The target was a type III secretion system flagellar brake protein from Nitrospinota, containing a YcgR PilZN domain.

Target sequence: MAIESADIPFVMGQKVTATIRGEVFSVCIRGWLKGQYVITDLPKVGGDVYRVAPQTGVQIHFIKDGLFVNFKSSASYALAQAISLLVIEYPRNADMHNLRKFERFKANIPATFFMKKVIKNLKIPELSGISAQAGR

Starting nanobody, numbered sequentially along the chain: EVQLVESGGGLVQAGGSLRLSCAASGFTISLKLLTWYRQAPGKEREWVAAILPTGTADYADSVKGRFTISRDNSKNTVYLQMNSLKPEDTAVYYCNVFEYLPSGGYLDYWGQGTQVTVSS

Here is the predicted structure of the unmutated complex.
């Protein structure tokens, strides 16, 4: 069986279900970078932020155009100051259940998206006579 | 004992309405994907509607605007409100409960179905 190499069909602002330590939250997707991270709202309980420590398991599922998507990830960190966001690892794979066709498959994200680029022989030009605010 | 029991089916004239119910016992629906499927004689099973734990719903094109799926977690029940019924809606309607498990498998429970017959 060929494993489909498919993107996860994220949409900015999409409402998703997050399950964390057995509790269910409705949060929105706020951003992602394939192979790096997914950003959601930080869940709240009674108006207070729900604390999520690094490495805490996070299960995400949603429906998009008759496709039920499920994946497991883990928290990288939470921002709970001026903004309330949860950053989770981009998943290595996702379960897909096509409701229209009653088909189930696993989408695997190619490993190359998870590799940190190693910049060999990186030379950062010395910024002689330029303050820290001059950048390129 | 896990059970899903559909009810509310019957005979109705075209243009009429029915409300299907699917009561779950032996487990809670609160974290699960709830779905209605239907199957007419001699045809393949057809997806009708699905609803997430958060209340987000999606529908097959053939029923959009006429059918509404809903859930009541306190009663452990999923509903399908069917309005403006057409003879082509005639089928056995099945309730399905689905969950991807944390361990890597899934739960996939089906009811026995309830007959809906829409006369022209």

All structures and binding outcomes here were computed, and none was measured.

## Round 1: positions 54 and 102

The binder received T54->G + P102->D. In CDR2, T54 had rested against target T17 and S26, while in CDR3 the backbone of P102 had hydrogen-bonded to target K72. In silico, the pair raised affinity over the starting design, and this variant became the reference.

D102 formed a salt bridge with K72, and G54 only grazed target T17 and V24. Binder L52 gained contact with target H61, while binder L31 left V24. The charge pair was a plausible source of the gain, although glycine may also have let CDR2 settle closer.

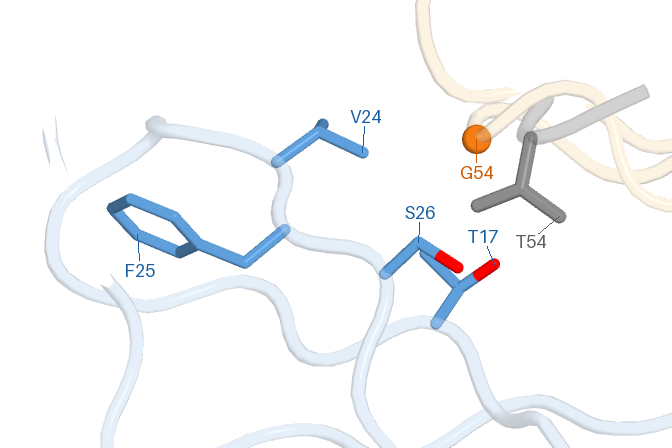
T54->G near target T17, V24 and S26, with the old side chain gray, the new one orange and target residues blue. Throughout, dashed lines are the polar contacts of just the one model drawn; the text follows the consensus of the predictions, so the two can differ.

## Round 2: positions 33, 50 and 58

Next came L33->H + A50->V + D58->S. L33 in CDR1 had leaned on target F68. In CDR2, A50 had brushed target I63 and L99, and D58 had touched I63 and hydrogen-bonded to the target's G66 backbone. The binder bearing these substitutions was predicted to underperform the reference by far.

H33 still met F68 and V50 made fuller contact with I63 and L99, but S58 lacked the G66 bond. Binder Y37 and Y100 also lost their bonds to the backbone of target L99 and M96, respectively. The added nonpolar contact apparently could not offset the losses.

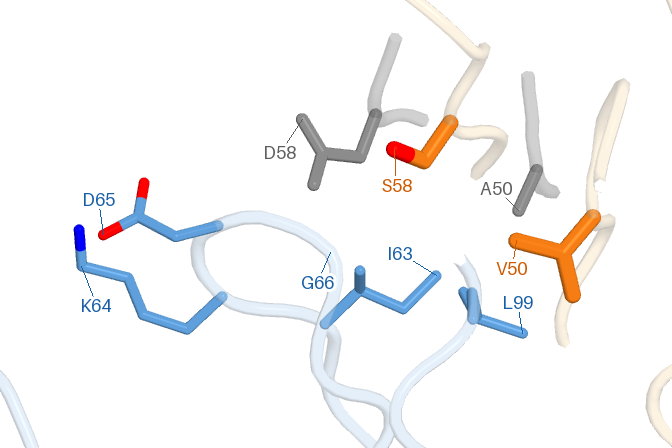
D58->S and A50->V beside target I63, G66 and L99.

## Round 3: positions 33 and 98

L33->N + F98->S replaced two hydrophobic binder residues that shared target F68. F98, in CDR3, had also lain against target H97 and R104. With the pair applied, predicted binding went down sharply.

N33 stayed beside F68, whereas S98 offered only a hydrogen bond to R104. The bonds from binder Y37 and Y100 to the target backbone were again lost. Small polar groups probably made poor cover for the aromatic face of F68.

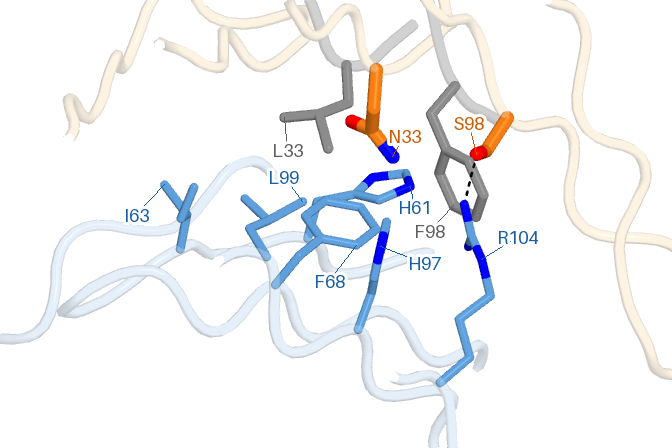
L33->N and F98->S around target F68, H97 and R104.

## Round 4: position 56

T56->E altered a CDR2 residue that had only skimmed target K15 and S26. The calculation classed this substitution as affinity-enhancing, and the variant became the reference.

E56 lay along target K15 and V16 and hydrogen-bonded to T17 and S26, while binder P53 gained contact with T17. Glutamate's extra length likely carried its carboxylate to polar groups that threonine could not engage.

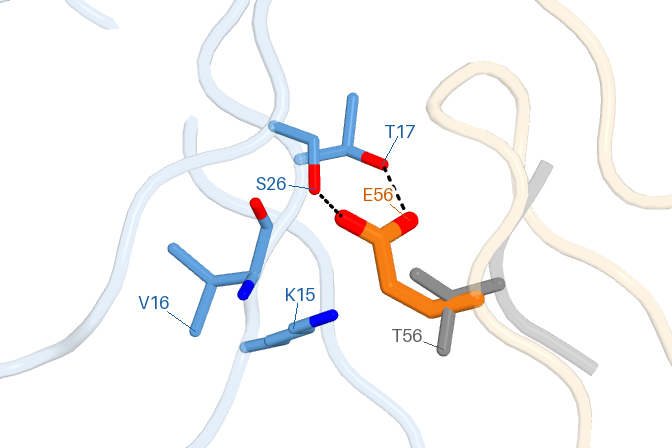
T56->E beside target K15, V16, T17 and S26.

## Round 5: positions 56 and 98

E56->V + F98->T changed the binder's hydrogen-bonding partner for target T17 and S26, together with the ring that met target F68, H97 and R104. Against the target, this variant was predicted to perform worse than the reference.

V56 touched only K15, and T98 traded the ring's packing for a hydrogen bond to R104. Binder P53 lost its contact with T17, and G54 lost a backbone hydrogen bond to it. Either shortened side chain could have contributed.

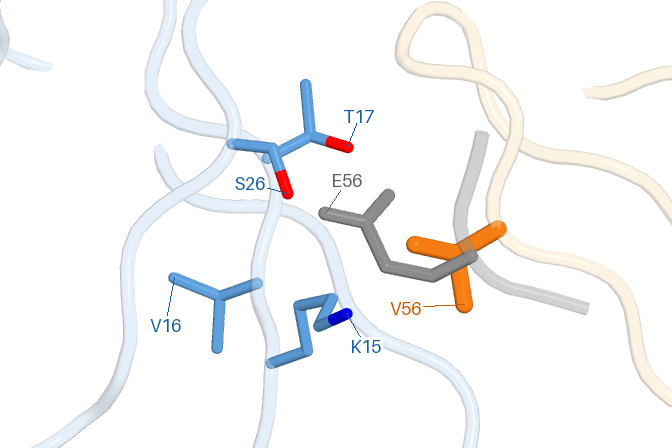
E56->V near target K15, V16, T17 and S26.

## Round 6: position 33

L33->D put a negative charge where the binder's leucine had contacted target F68. In silico, it lowered affinity greatly.

D33 remained by F68 and hydrogen-bonded to target H61, but the binder shifted, and its Y100 lost both the bond to target M96 and the contact with H97. This lone substitution suggested that the site favored a hydrophobic side chain, since one new hydrogen bond may not repay the cost of stripping water from a carboxylate.

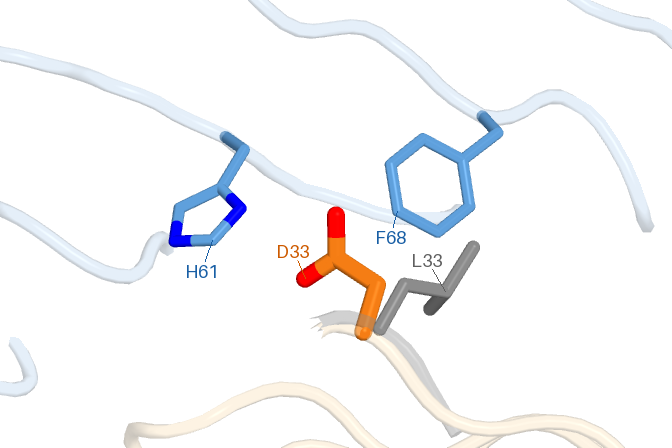
L33->D near target H61 and F68, with the old binder laid onto the new pose.

## Round 7: positions 33, 56 and 102

In L33->H + E56->D + D102->Y, the binder gave up the leucine at target F68, the glutamate bonded to target T17 and S26, and the aspartate paired with target K72. The resulting binder fell far short of the reference in the prediction.

H33 kept contact with F68, but D56 reached only target K15 and Y102 found no stable partner. Binder K64 also came near the like-charged target R100. Aspartate at 56 preserved the charge without the hydrogen bonds, which suggested that reach mattered there, though its share of the decline was unknown.

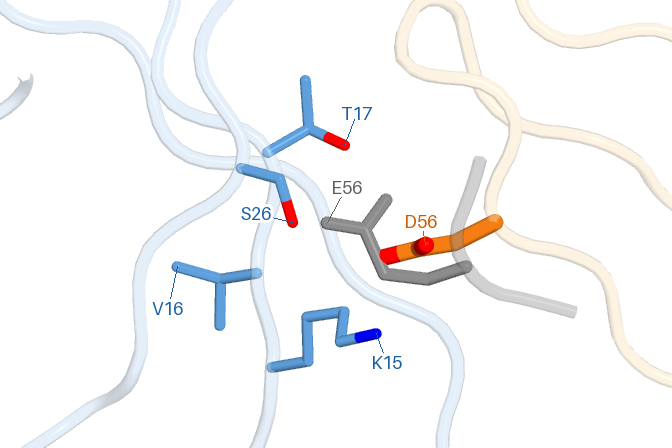
E56->D beside target K15, V16, T17 and S26.

## Round 8: positions 52 and 98

L52->W + F98->K altered two well-connected binder residues. L52 in CDR2 had nestled among target T17, H61, F62, I63 and F68, and F98 had met F68, H97 and R104. With both applied, computed binding dropped steeply.

The complex could not be modelled with confidence, so no contacts could explain the result. Crowding by tryptophan and repulsion between lysine and R104 were only possibilities.

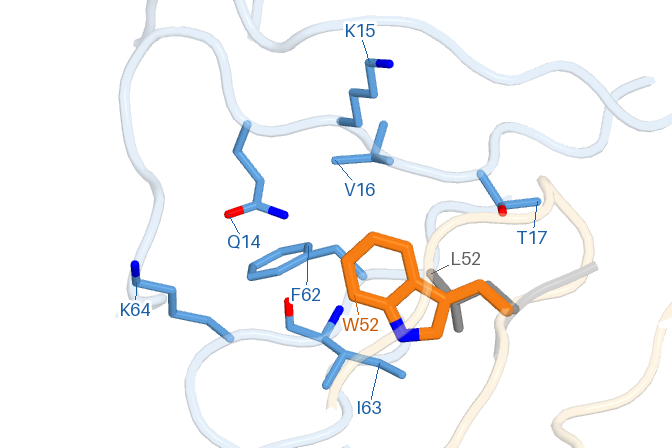
L52->W near target T17, F62 and I63, with the variant laid onto the earlier design's pose.

## Round 9: positions 33, 54 and 108

L33->P + G54->K + D108->S touched all three CDRs. L33 had contacted target F68, the G54 backbone had bonded to target T17, and D108 had formed a salt bridge with target R104. The combination was classed computationally as strongly affinity-reducing.

In a shifted pose, P33 stayed at F68, while K54 lay across target V24, F25 and S26 and bonded to the V24 backbone. S108 lacked the salt bridge, and binder F98 also left R104. Loosening around that arginine may have mattered, as may proline's constraint on the backbone.

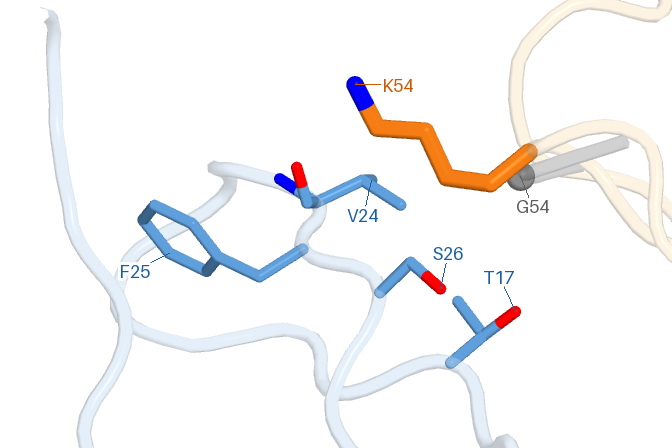
G54->K near target T17, V24, F25 and S26, with the old binder laid onto the new pose.

## Round 10: position 98

F98->K was made alone, replacing the binder ring that lay against target F68, H97 and R104. Against the target, the variant was predicted to fare far worse than the reference.

K98 held no lasting contact and the binder moved, losing the bond from its Y100 to target M96 and the contact of its Y37 with target F102. A flat ring can pack against aromatic groups and arginine alike, and its loss seemed the common problem at this position. A positive charge near R104 may have added to the cost.

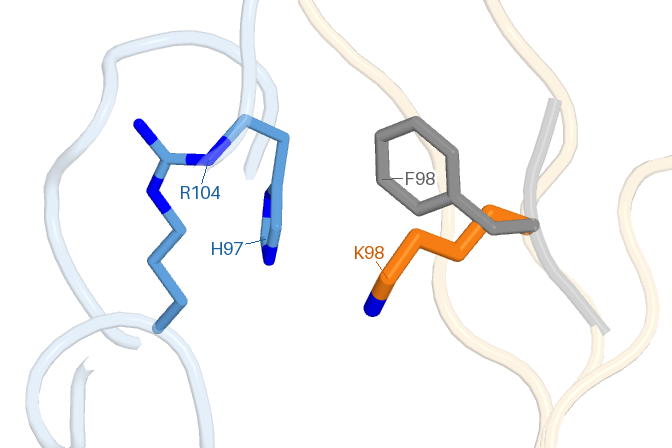
F98->K near target H97 and R104, with the old binder laid onto the new pose.

## Round 11: positions 56 and 98

E56->T + F98->E restored the binder's original threonine in place of the glutamate bonded to target T17 and S26, and put an acid where the ring had met target F68, H97 and R104. In silico, affinity fell by a wide margin.

The pose changed, T56 scarcely reached target K15, and E98 hydrogen-bonded to H97 without pairing with R104. The reversion presumably gave back the gain of round 4, and a negative charge at 98 seemed no replacement for aromatic packing.

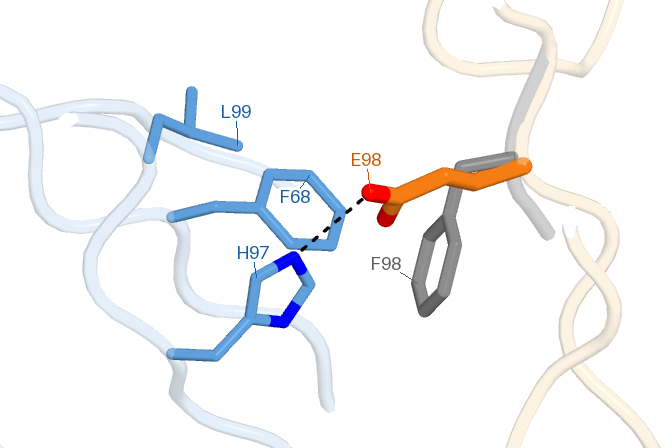
F98->E near target F68, H97 and L99, with the old binder laid onto the new pose.

## Round 12: positions 98, 100 and 106

F98->G + Y100->K + Y106->F changed three CDR3 aromatics. F98 had touched target F68, H97 and R104. Y100 had touched target F68, N70, D95 and H97 and bonded to the M96 backbone, while Y106 had rested on R104 and hydrogen-bonded to it. The binder bearing all three was predicted to trail the reference badly.

In the altered pose, G98 had no stable contact, K100 formed a salt bridge with D95, and F106 moved to F68. The new charge pair probably could not make up for the two rings removed.

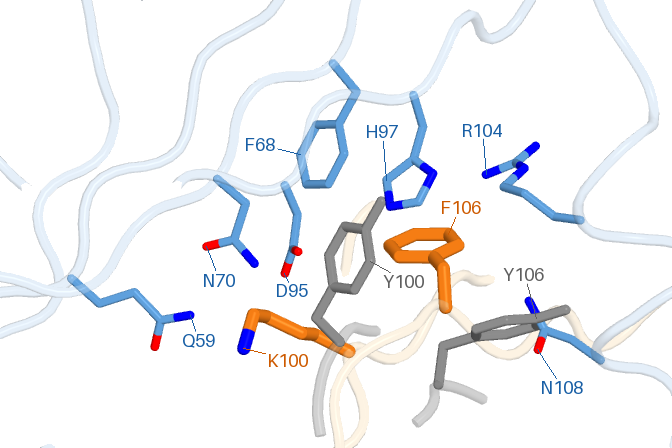
Y100->K and Y106->F near target F68, D95, H97 and R104, with the old binder laid onto the new pose.

## Round 13: positions 53, 102 and 108

P53->D + D102->S + D108->G replaced the CDR2 proline that sat against target T17 and V24, along with the binder aspartates paired with target K72 and R104. With this set applied, modelled binding went far down.

The binder shifted, with D53 retaining only V24, S102 hardly reaching K72 and G108 holding no contact. Losing both salt bridges was a likely cause, but could not be separated from losing the proline.

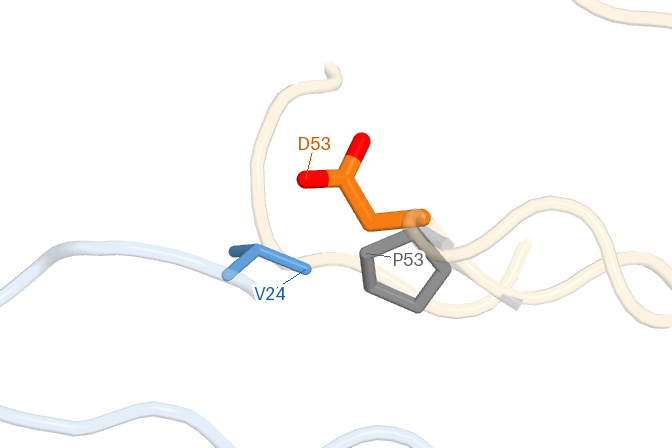
P53->D beside target V24, with the old binder laid onto the new pose.

## Round 14: positions 30, 106 and 109

S30->R + Y106->F + Y109->T followed. S30 in CDR1 had grazed target V24. In CDR3, Y106 had lain on target R104 and hydrogen-bonded to it, and Y109 had held no regular contact. The prediction classed the set as affinity-enhancing, and it became the reference.

R30 hydrogen-bonded to the backbone of target G22, F106 stayed against R104, and T109 remained unengaged. Arginine's long reach offered the most visible explanation, though it was never tested alone. The hydroxyl at 106 appeared dispensable here.

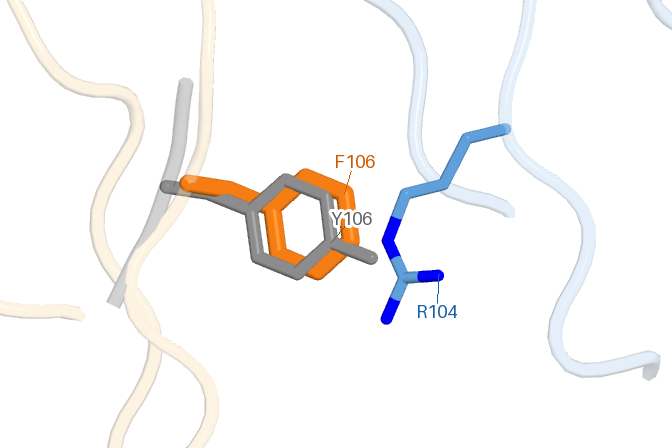
Y106->F against target R104.

## Round 15: positions 52, 98 and 108

L52->I + F98->G + D108->P changed the binder leucine among target T17, H61, F62, I63 and F68, the ring at target F68, H97 and R104, and the aspartate paired with R104. Against the target, the variant's computed performance was much worse than the reference's.

I52 kept the leucine's partners except T17. G98 made no lasting contact, P108 only brushed R104, and the pose moved. Binder E56 gained a salt bridge with target K15, but this seemingly could not offset the missing ring and the broken R104 pair.

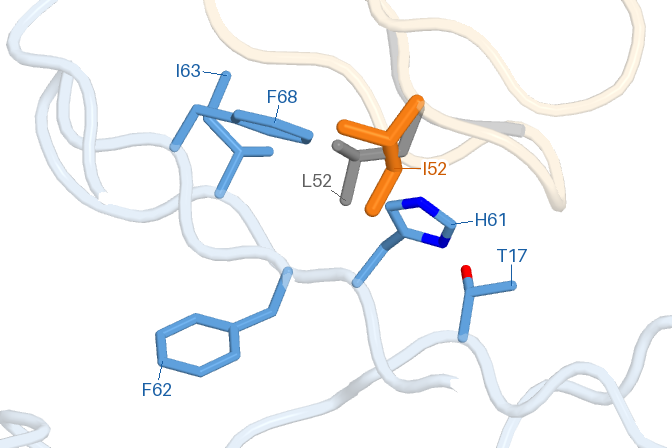
L52->I among target T17, H61, F62, I63 and F68, with the old binder laid onto the new pose.

## Round 16: position 53

P53->T replaced the binder proline that had rested on target T17 and V24. In silico, this substitution reduced affinity severely.

T53 kept V24 but lost T17, as aspartate had in round 13. So small a change in contacts did not fully explain the drop. Proline's rigidity may have held CDR2 in a shape that suited the target.

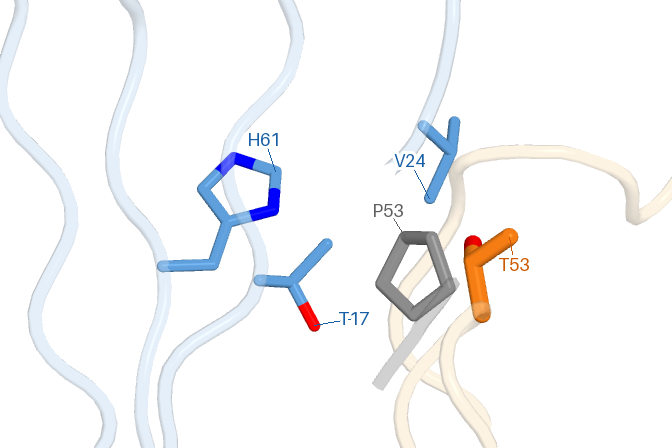
P53->T near target T17, V24 and H61.

## The resulting design

The best design was the reference from round 14, carrying S30->R + T54->G + T56->E + P102->D + Y106->F + Y109->T. It was predicted to bind far better than the starting nanobody, and its interface was modelled with confidence.

Final sequence: EVQLVESGGGLVQAGGSLRLSCAASGFTIRLKLLTWYRQAPGKEREWVAAILPGGEADYADSVKGRFTISRDNSKNTVYLQMNSLKPEDTAVYYCNVFEYLDSGGFLDTWGQGTQVTVSS

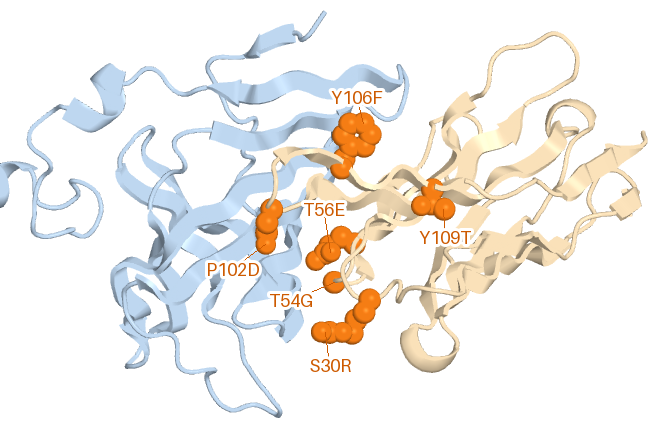
The final complex, with the target pale blue, the binder pale orange and side chains that differ from the start shown as orange spheres.

## What the predictions favored

The predictions favored hydrophobic cover for target F68 and its neighbors, supplied by binder L33, L52, F98 and Y100. Single substitutions supported leucine at 33 and phenylalanine at 98, while the evidence for 52 and 100 came from contacts and combined changes. Framework residues Y37, R45, W47 and W110, never varied, met the target's L99, R100 and F102 region.

Around this core, the models favored well-placed polar groups. Binder E56 was long enough to bond to target T17 and S26, beside a rigid P53 and a small G54. D102 and D108 paired with target K72 and R104, an aromatic ring at 106 lay on R104, and D58 and R30 bonded to the target backbone.

The predictions disfavored polar residues or proline at binder position 33, loss of the ring at 98, replacement of P53, and combinations that shortened E56 or broke either aspartate's salt bridge. New hydrogen bonds and charge pairs did not rescue predicted binding when they came at the expense of the hydrophobic core.